# Fitting a minibinder to an actinomycete thioredoxin

A phenylalanine sits in the middle of this binding site, on a strand flanked by helices that carry both nonpolar and acidic side chains. The target is a thioredoxin from Actinomycetes, and the binder is a helical minibinder of 81 residues. All structures and outcomes here are computed rather than measured, so real binding may differ.

Target sequence: MPDDTAGLIELRAEDFEDVLAGNDFLVINFGASWCGPCRAFRTAYTDTADENRDITFALVDVEKQPELRTAFDVEAIPKIAVLRGGALVFAHEGALPEEALQDVLRQVRELDVEELRRAAAASRA

Starting design: SSPKIRKIQLELMARVYQYMYDNGDLTGEEGERELRRMGRFLRAIRRFIEENPEYAEEARRIYRRMRRLYREYRRRVRRRR

Modelled complex:
């Protein structure tokens, strides 16, 4: 299957830390090729990415990336995670309507990213 | 994660549940699954309040709003059986 995720990145466990370090606003869609609801959600996700080109949108295949599945506590797919300033500020299992995802992103844009970086760093210490 | 980040998570999740209620019409098994998710969310808010008294006032407002929403949604889902 050619990668019809043009403009989206496929995220692997070995790339995760570099992607996180290089992208201060990251959205991750956890799914699998056999997952019907994941396919149905793909259009809303892609449209959202096209409208938010300053944000990095990633895909994770939970069958191929069990370490990421575990790290994000993925129990059901699709799952959406939003990271800002290194902090996981939102996670949701189940597809979201595009407008709900867009609203979440609008709210995350309003967050004080320096405060999030400090909070994320303090949690790791 | 820090209590501040966890509060942000609660706020964003609450917005999503409100949106889904206002614009969704889930019935049957999908509706029951959504009710179970909302129930887990309510318990998560209660735990957050217990663990983080400094955020309790704000988190209790979220809790009351979501509890009301949960009851309304449950009536909608189960009335259509």
């Amino acid at each position: 299957m050619p990668d019809d995720t043009a403009g989206l990145i496929e995220l692997r466990a070995e790339d995760f830390e570099d992607v996180l370090a290089g992208n201060d606003f990251l959205v991750i869609n956890f799914g699998a090729s056999w997952c019907g609801p994941c396919r149905a959600f793909r259009t809303a996700y892609t449209d959202t990415a096209d409208e938010n080109r300053d944000i990095t949108f990633a895909l994770v295949d939970v069958e191929k990336q069990p370490e990421l599945r575990t790290a994000f506590d993925v129990e059901a797919i699709p799952k959406i995670a939003v990271l800002r300033g290194g902090a996981l500020v939102f996670a949701h299992e189940g597809a979201l309507p595009e407008e709900a995802l867009q609203d979440v992103l609008r709210q995350v844009r309003e967050l004080d990213v320096e405060e999030l970086r400090r909070a994320a760093a303090a949690s790791r210490a | 994660s820090s209590p501040k980040i966890r509060k942000i998570q609660l706020e964003l999740m609450a917005r999503v549940y409100q949106y889904m209620y206002d614009n969704g019409d889930l019935t049957g098994e999908e509706g029951e699954r959504e009710l179970r998710r909302m129930g887990r969310f309510l318990r998560a808010i209660r735990r957050f309040i217990e663990e983080n008294p400094e955020y309790a006032e704000e988190a209790r407002r979220i809790y009351r709003r979501m509890r009301r929403l949960y009851r309304e949604y449950r009536r909608r889902v189960r009335r259509r059986r």

The binder lays its first helix across that phenylalanine, target F90. Each candidate makes one substitution in the running best, which at first is the starting design.

## 1. Q9N

Binder Q9, in helix 1, hydrogen-bonds to the backbone of target L88 and rests against V89. How does Q9N compare with the running best?

It probably matches it, and is not kept. The shorter amide still meets V89 but loses the hydrogen bond, which suggests that this bond is dispensable.

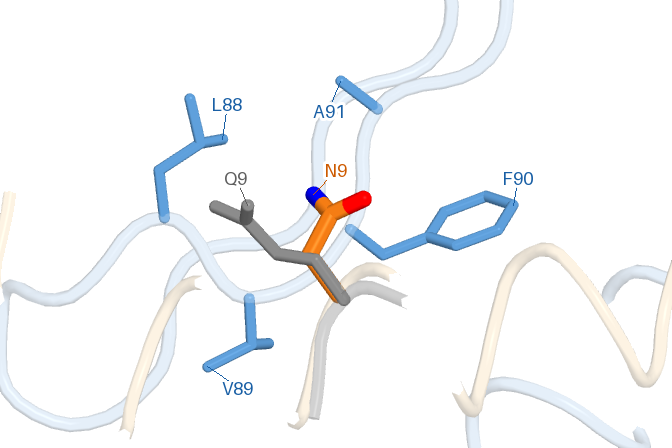
Q9N is shown near target L88, V89, F90 and A91, with the old side chain gray, the new one orange and target residues blue. Dashes in these pictures mark polar contacts in a single prediction; the discussion ignores those that don't recur across predictions.

## 2. I8K

Binder I8, in helix 1, lies against target V89 and L111. Does the I8K candidate lose affinity?

Yes, predicted affinity falls sharply, so I8 stays. The lysine only grazes target V89, L111 and E115. A flexible, charged side chain is probably a poor cover for this nonpolar patch.

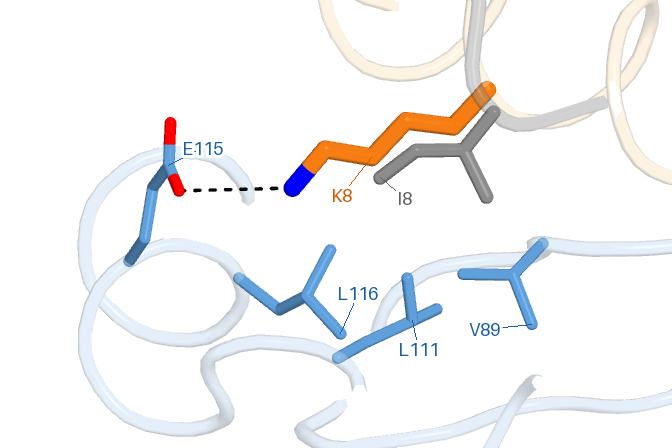
I8K is shown with target V89, L111, E115 and L116.

## 3. Q9V

Is complex formation favored or disfavored by Q9V, which replaces the binder glutamine that meets target V89 and the L88 backbone?

It is strongly disfavored in the prediction, and Q9 remains. No reliable bound arrangement emerges, so there are no contacts to interpret. Valine lacks the amide that glutamine and asparagine share, which may matter beside the strand's polar backbone.

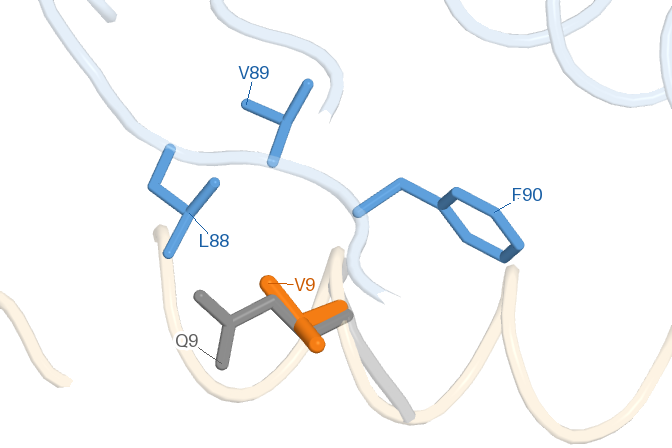
Q9V is shown with target L88, V89 and F90.

## 4. L12R

Binder L12, in helix 1, sits against target F90 and Q107. With L12R, does the binder become less sticky?

Yes, it is predicted to be far less sticky, and L12 stays. This candidate cannot be placed on the target with any certainty. A long, charged side chain plausibly fits badly where leucine meets the aromatic ring.

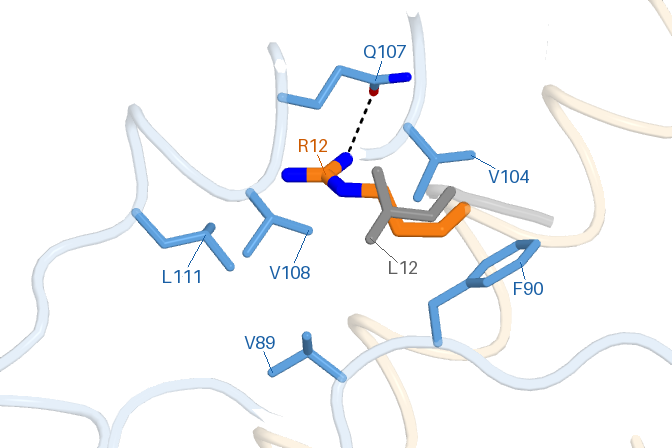
L12R is shown with target V89, F90, V104, Q107, V108 and L111.

## 5. V16M

One helical turn along, binder V16 also touches target F90. How does V16M fare against the running best?

It probably underperforms by a wide margin, and is dropped. Methionine reaches target F90, H92, L96 and V104, while binder L12 gains contact with target V89 and binder R15 a hydrogen bond to target Q107. However, binder Y19 and M20 both leave target P97. The longer side chain may shift the helix, so added contacts need not mean a better fit.

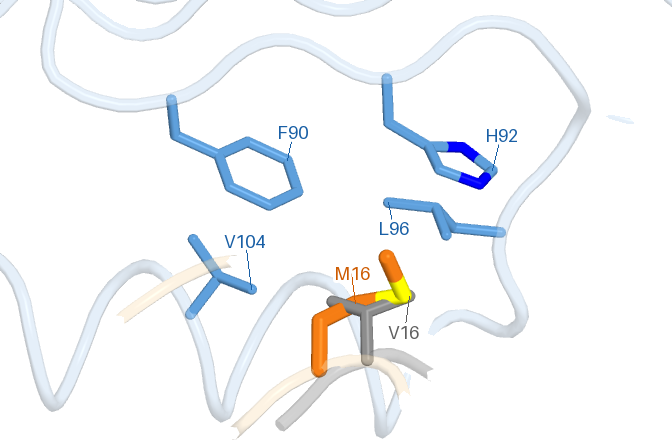
V16M is shown with target F90, H92, L96 and V104.

## 6. Q9K

Binder Q9 still touches target V89 and bonds to the L88 backbone. Does the Q9K candidate lose affinity?

Yes, a large loss is predicted, and the glutamine is retained. Lysine lies against L88 and V89 without the hydrogen bond. Asparagine loses that bond at no evident cost, so the likelier explanation is that this spot prefers a neutral amide to either a charge or a branched hydrocarbon.

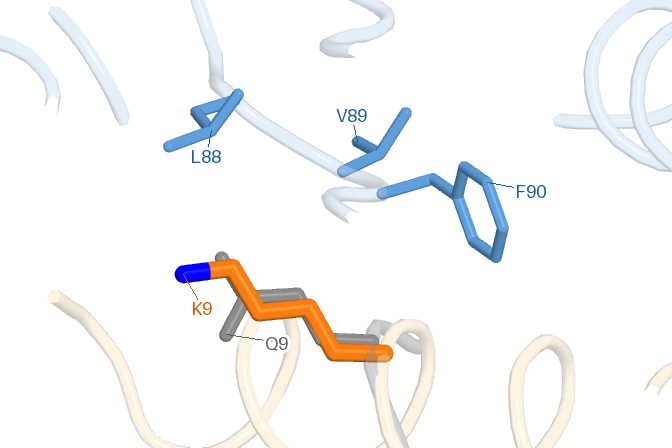
Q9K is shown with target L88, V89 and F90.

## 7. I5H

Early in helix 1, binder I5 nestles against target A87 and A119. Is complex formation favored or disfavored by I5H?

It is predicted to be heavily disfavored, so I5 stays. The modelled complex is too uncertain to show contacts. The small alanines may need an aliphatic partner, which a flat, polar ring cannot imitate.

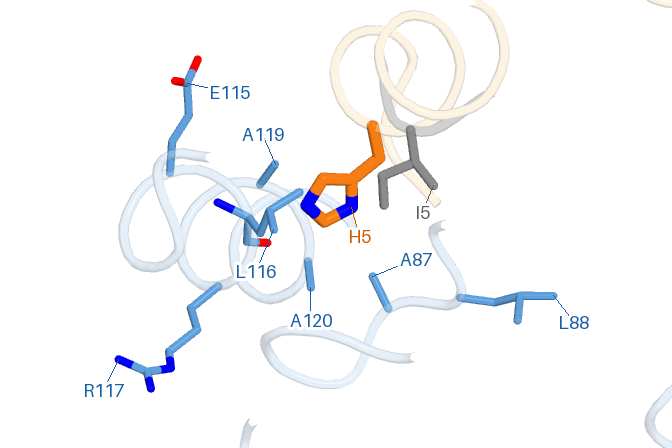
I5H is shown with target A87, L88, E115, L116, R117, A119 and A120.

## 8. Y19H

Late in helix 1, binder Y19 covers target P97, E99 and A100. With Y19H, does the binder become less sticky?

No, it is predicted to become stickier, and Y19H enters the running best. Histidine keeps E99 and A100 and adds contact with target D103, including a hydrogen bond. Neither it nor binder M20 touches target P97. The smaller ring probably puts a donor within reach of the aspartate, outweighing the lost packing.

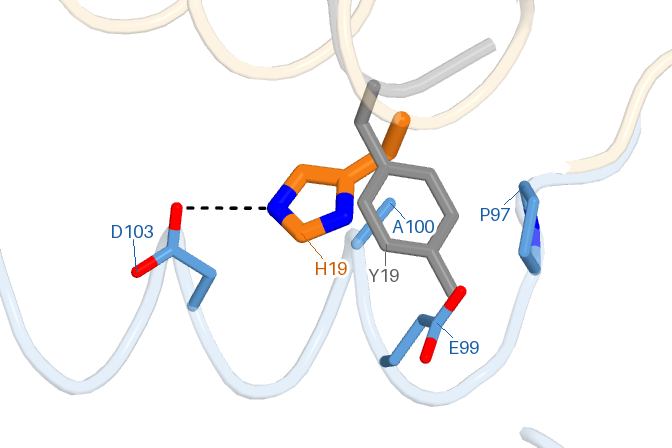
Y19H is shown with target P97, E99, A100 and D103.

## 9. E57D

Binder E57, in helix 3, has no lasting contact with the target. How does E57D compare with the running best?

It probably performs about as well, and is not adopted. Aspartate also stays off the target, and keeping the same charge away from the interface presumably changes little.

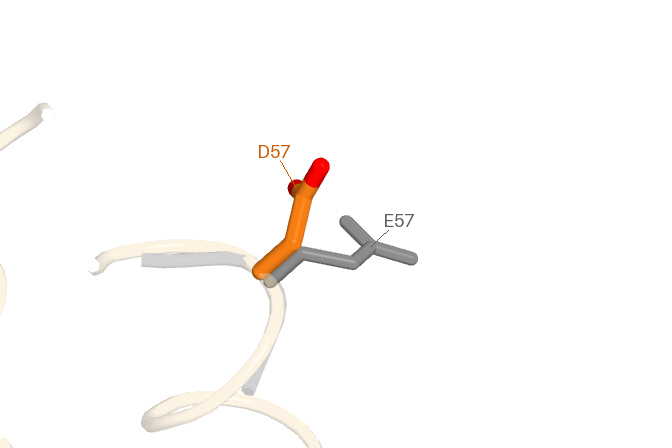
E57D is shown with no target residue close enough to draw.

## 10. K4H

Binder K4, in helix 1, leans on target E115 and forms a salt bridge with it. Does the K4H candidate lose affinity?

No, predicted affinity is roughly preserved, and the running best keeps K4. Histidine touches E115 without the salt bridge. That ion pair may contribute little, as is common where water competes for the charges.

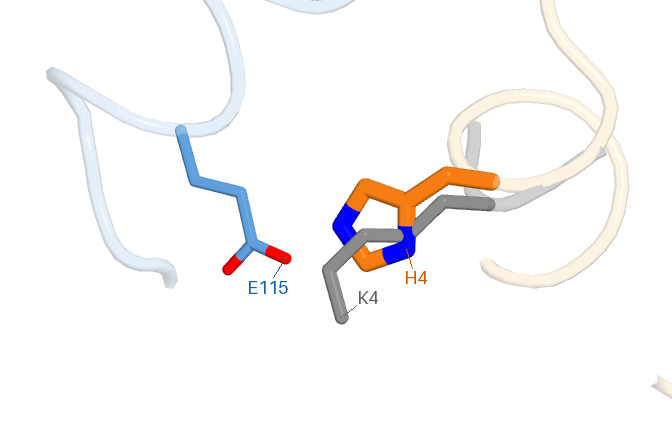
K4H is shown with target E115.

## 11. I8L

Is complex formation favored or disfavored by I8L, which puts an isomer in place of the binder isoleucine on target V89 and L111?

It is disfavored in the prediction, and I8 remains. Leucine touches the same residues, but binder I5 loses target A87. Together with the larger penalty for lysine, this suggests that the position depends on shape as well as nonpolar character.

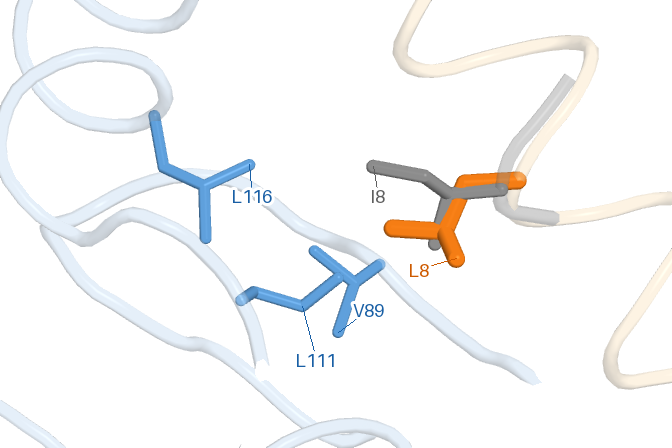
I8L is shown with target V89, L111 and L116.

## 12. R37P

Binder R37, in helix 2, only brushes target E93. With R37P, does the binder become less sticky?

No, it is expected to be about equally sticky, and the substitution is not carried forward. Proline makes no stable target contact, while binder M20 regains target P97. Proline often disrupts helices, but no net cost appears here, and the arginine's light touch seems expendable.

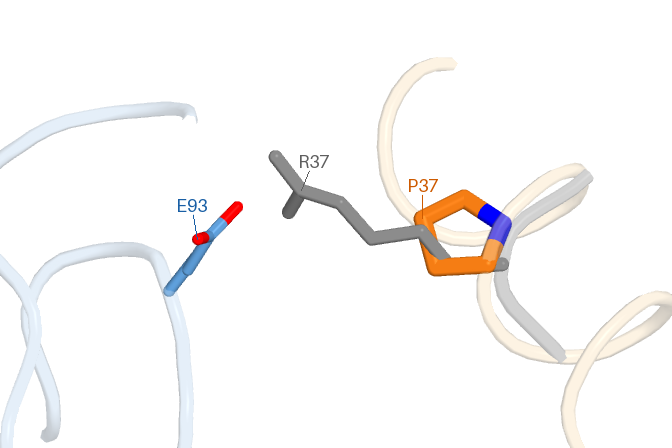
R37P is shown with target E93.

## 13. M13N

In the running best, binder M13 of helix 1 rests on target H92. How does M13N affect the design?

It probably outperforms the running best and takes its place, with M13N joining Y19H. Asparagine lies against target F90 and hydrogen-bonds to H92 and the backbone of A91. Binder V16 also gains target H92 and L96, and binder Y17 reaches H92. The short amide likely satisfies polar groups along the strand while letting its neighbors settle closer.

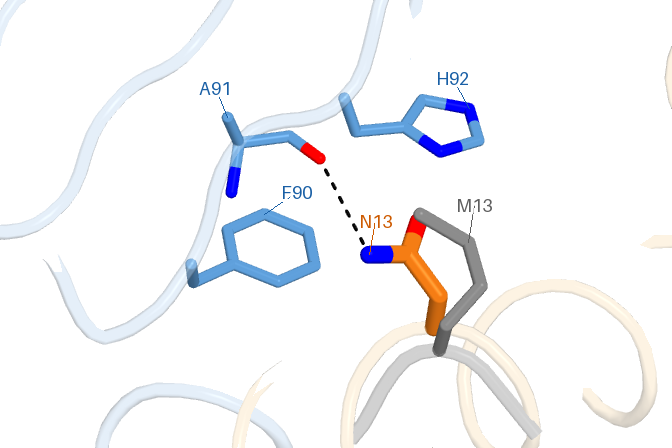
M13N is shown with target F90, A91 and H92.

## 14. E34Q

Binder E34, in helix 2, makes no persistent contact with the target. Does the E34Q candidate lose affinity?

No, computed affinity is about the same, and E34 stays. Glutamine does not engage the target either. Elsewhere, binder N23 gains a hydrogen bond to target E99 and binder V16 loses target H92, changes that may be minor or may cancel.

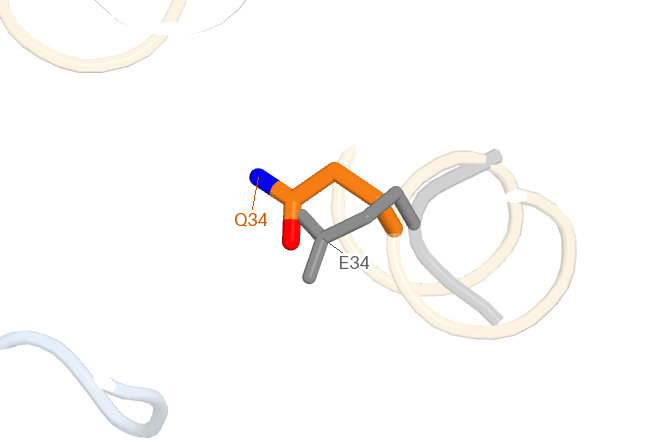
E34Q is shown with no target residue near enough to draw.

## 15. R15A

Binder R15, in helix 1, forms a salt bridge with target D103 and lies along Q107. Is complex formation favored or disfavored by R15A?

It is predicted to be disfavored, so R15 is retained. Alanine scarcely reaches either partner. Binder H19 gains contact with target E99 but loses its hydrogen bond to D103, and binder V16 loses target H92 and L96. Arginine probably both pairs with the acid and steadies this stretch of helix.

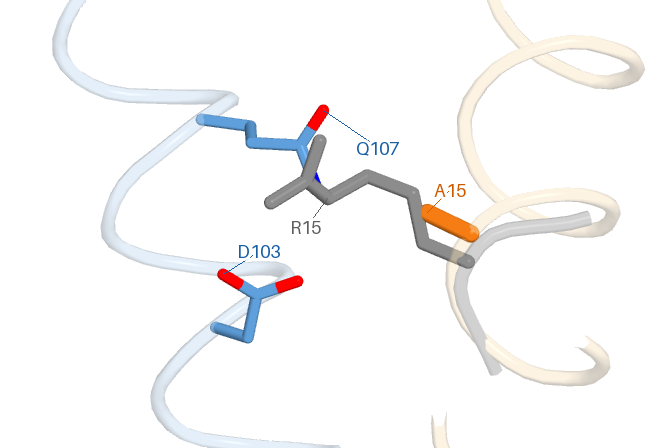
R15A is shown with target D103 and Q107.

## 16. L12Y

Binder L12 still rests against target F90 and Q107. With L12Y, does the binder become less sticky?

Yes, it is predicted to be much less sticky, and L12 stays. Tyrosine contacts target F90, V104, Q107 and V108 and hydrogen-bonds to the Q107 backbone. Yet binder I5 loses target A87, and binder H19 loses its packing against target D103. Like arginine, tyrosine may be too large to let the helix seat well.

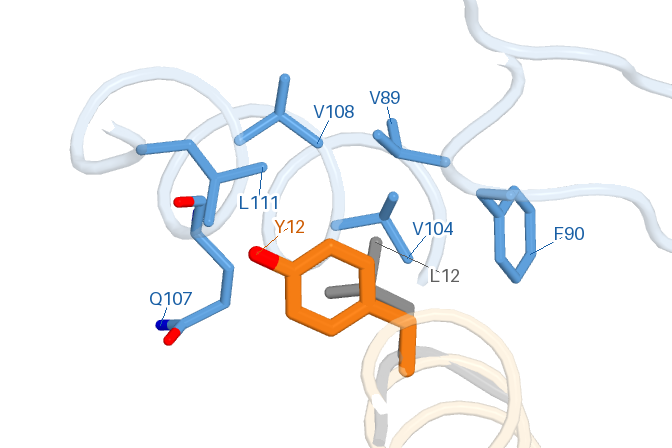
L12Y is shown with target V89, F90, V104, Q107, V108 and L111.

## What this target wants from a binder

The best design overall carries Y19H and M13N. It is predicted to bind far better than the starting design, and its interface is modelled with confidence.

Final design: SSPKIRKIQLELNARVYQHMYDNGDLTGEEGERELRRMGRFLRAIRRFIEENPEYAEEARRIYRRMRRLYREYRRRVRRRR

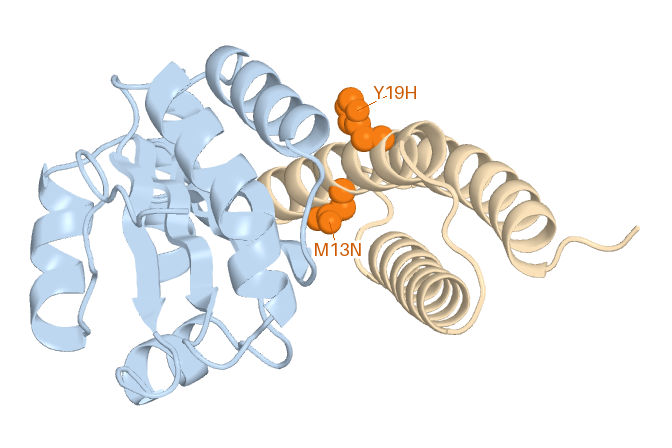
The final complex is shown with the target pale blue, the binder pale orange and the side chains from M13N and Y19H as orange spheres.

The predictions favor an interface carried by helix 1, with closely fitted aliphatic side chains. Binder I5 sits on target A87 and A119, binder I8 on target L111, and binder L12 and V16 around target F90.

Beside this nonpolar stripe, they favor specific polar partners. A neutral amide suits binder position 9, and asparagine at 13 bonds to the target strand. Arginine at 15 and histidine at 19 both engage target D103. Binder positions 4, 34, 37 and 57 each tolerate the one substitution tried.

The predictions argue against histidine at binder position 5, positive charge at 8, 9 or 12, leucine at 8, valine at 9 and alanine at 15. They also disfavor the larger side chains tried at 12 and 16, where tyrosine and methionine gain local contacts while others are lost along the helix.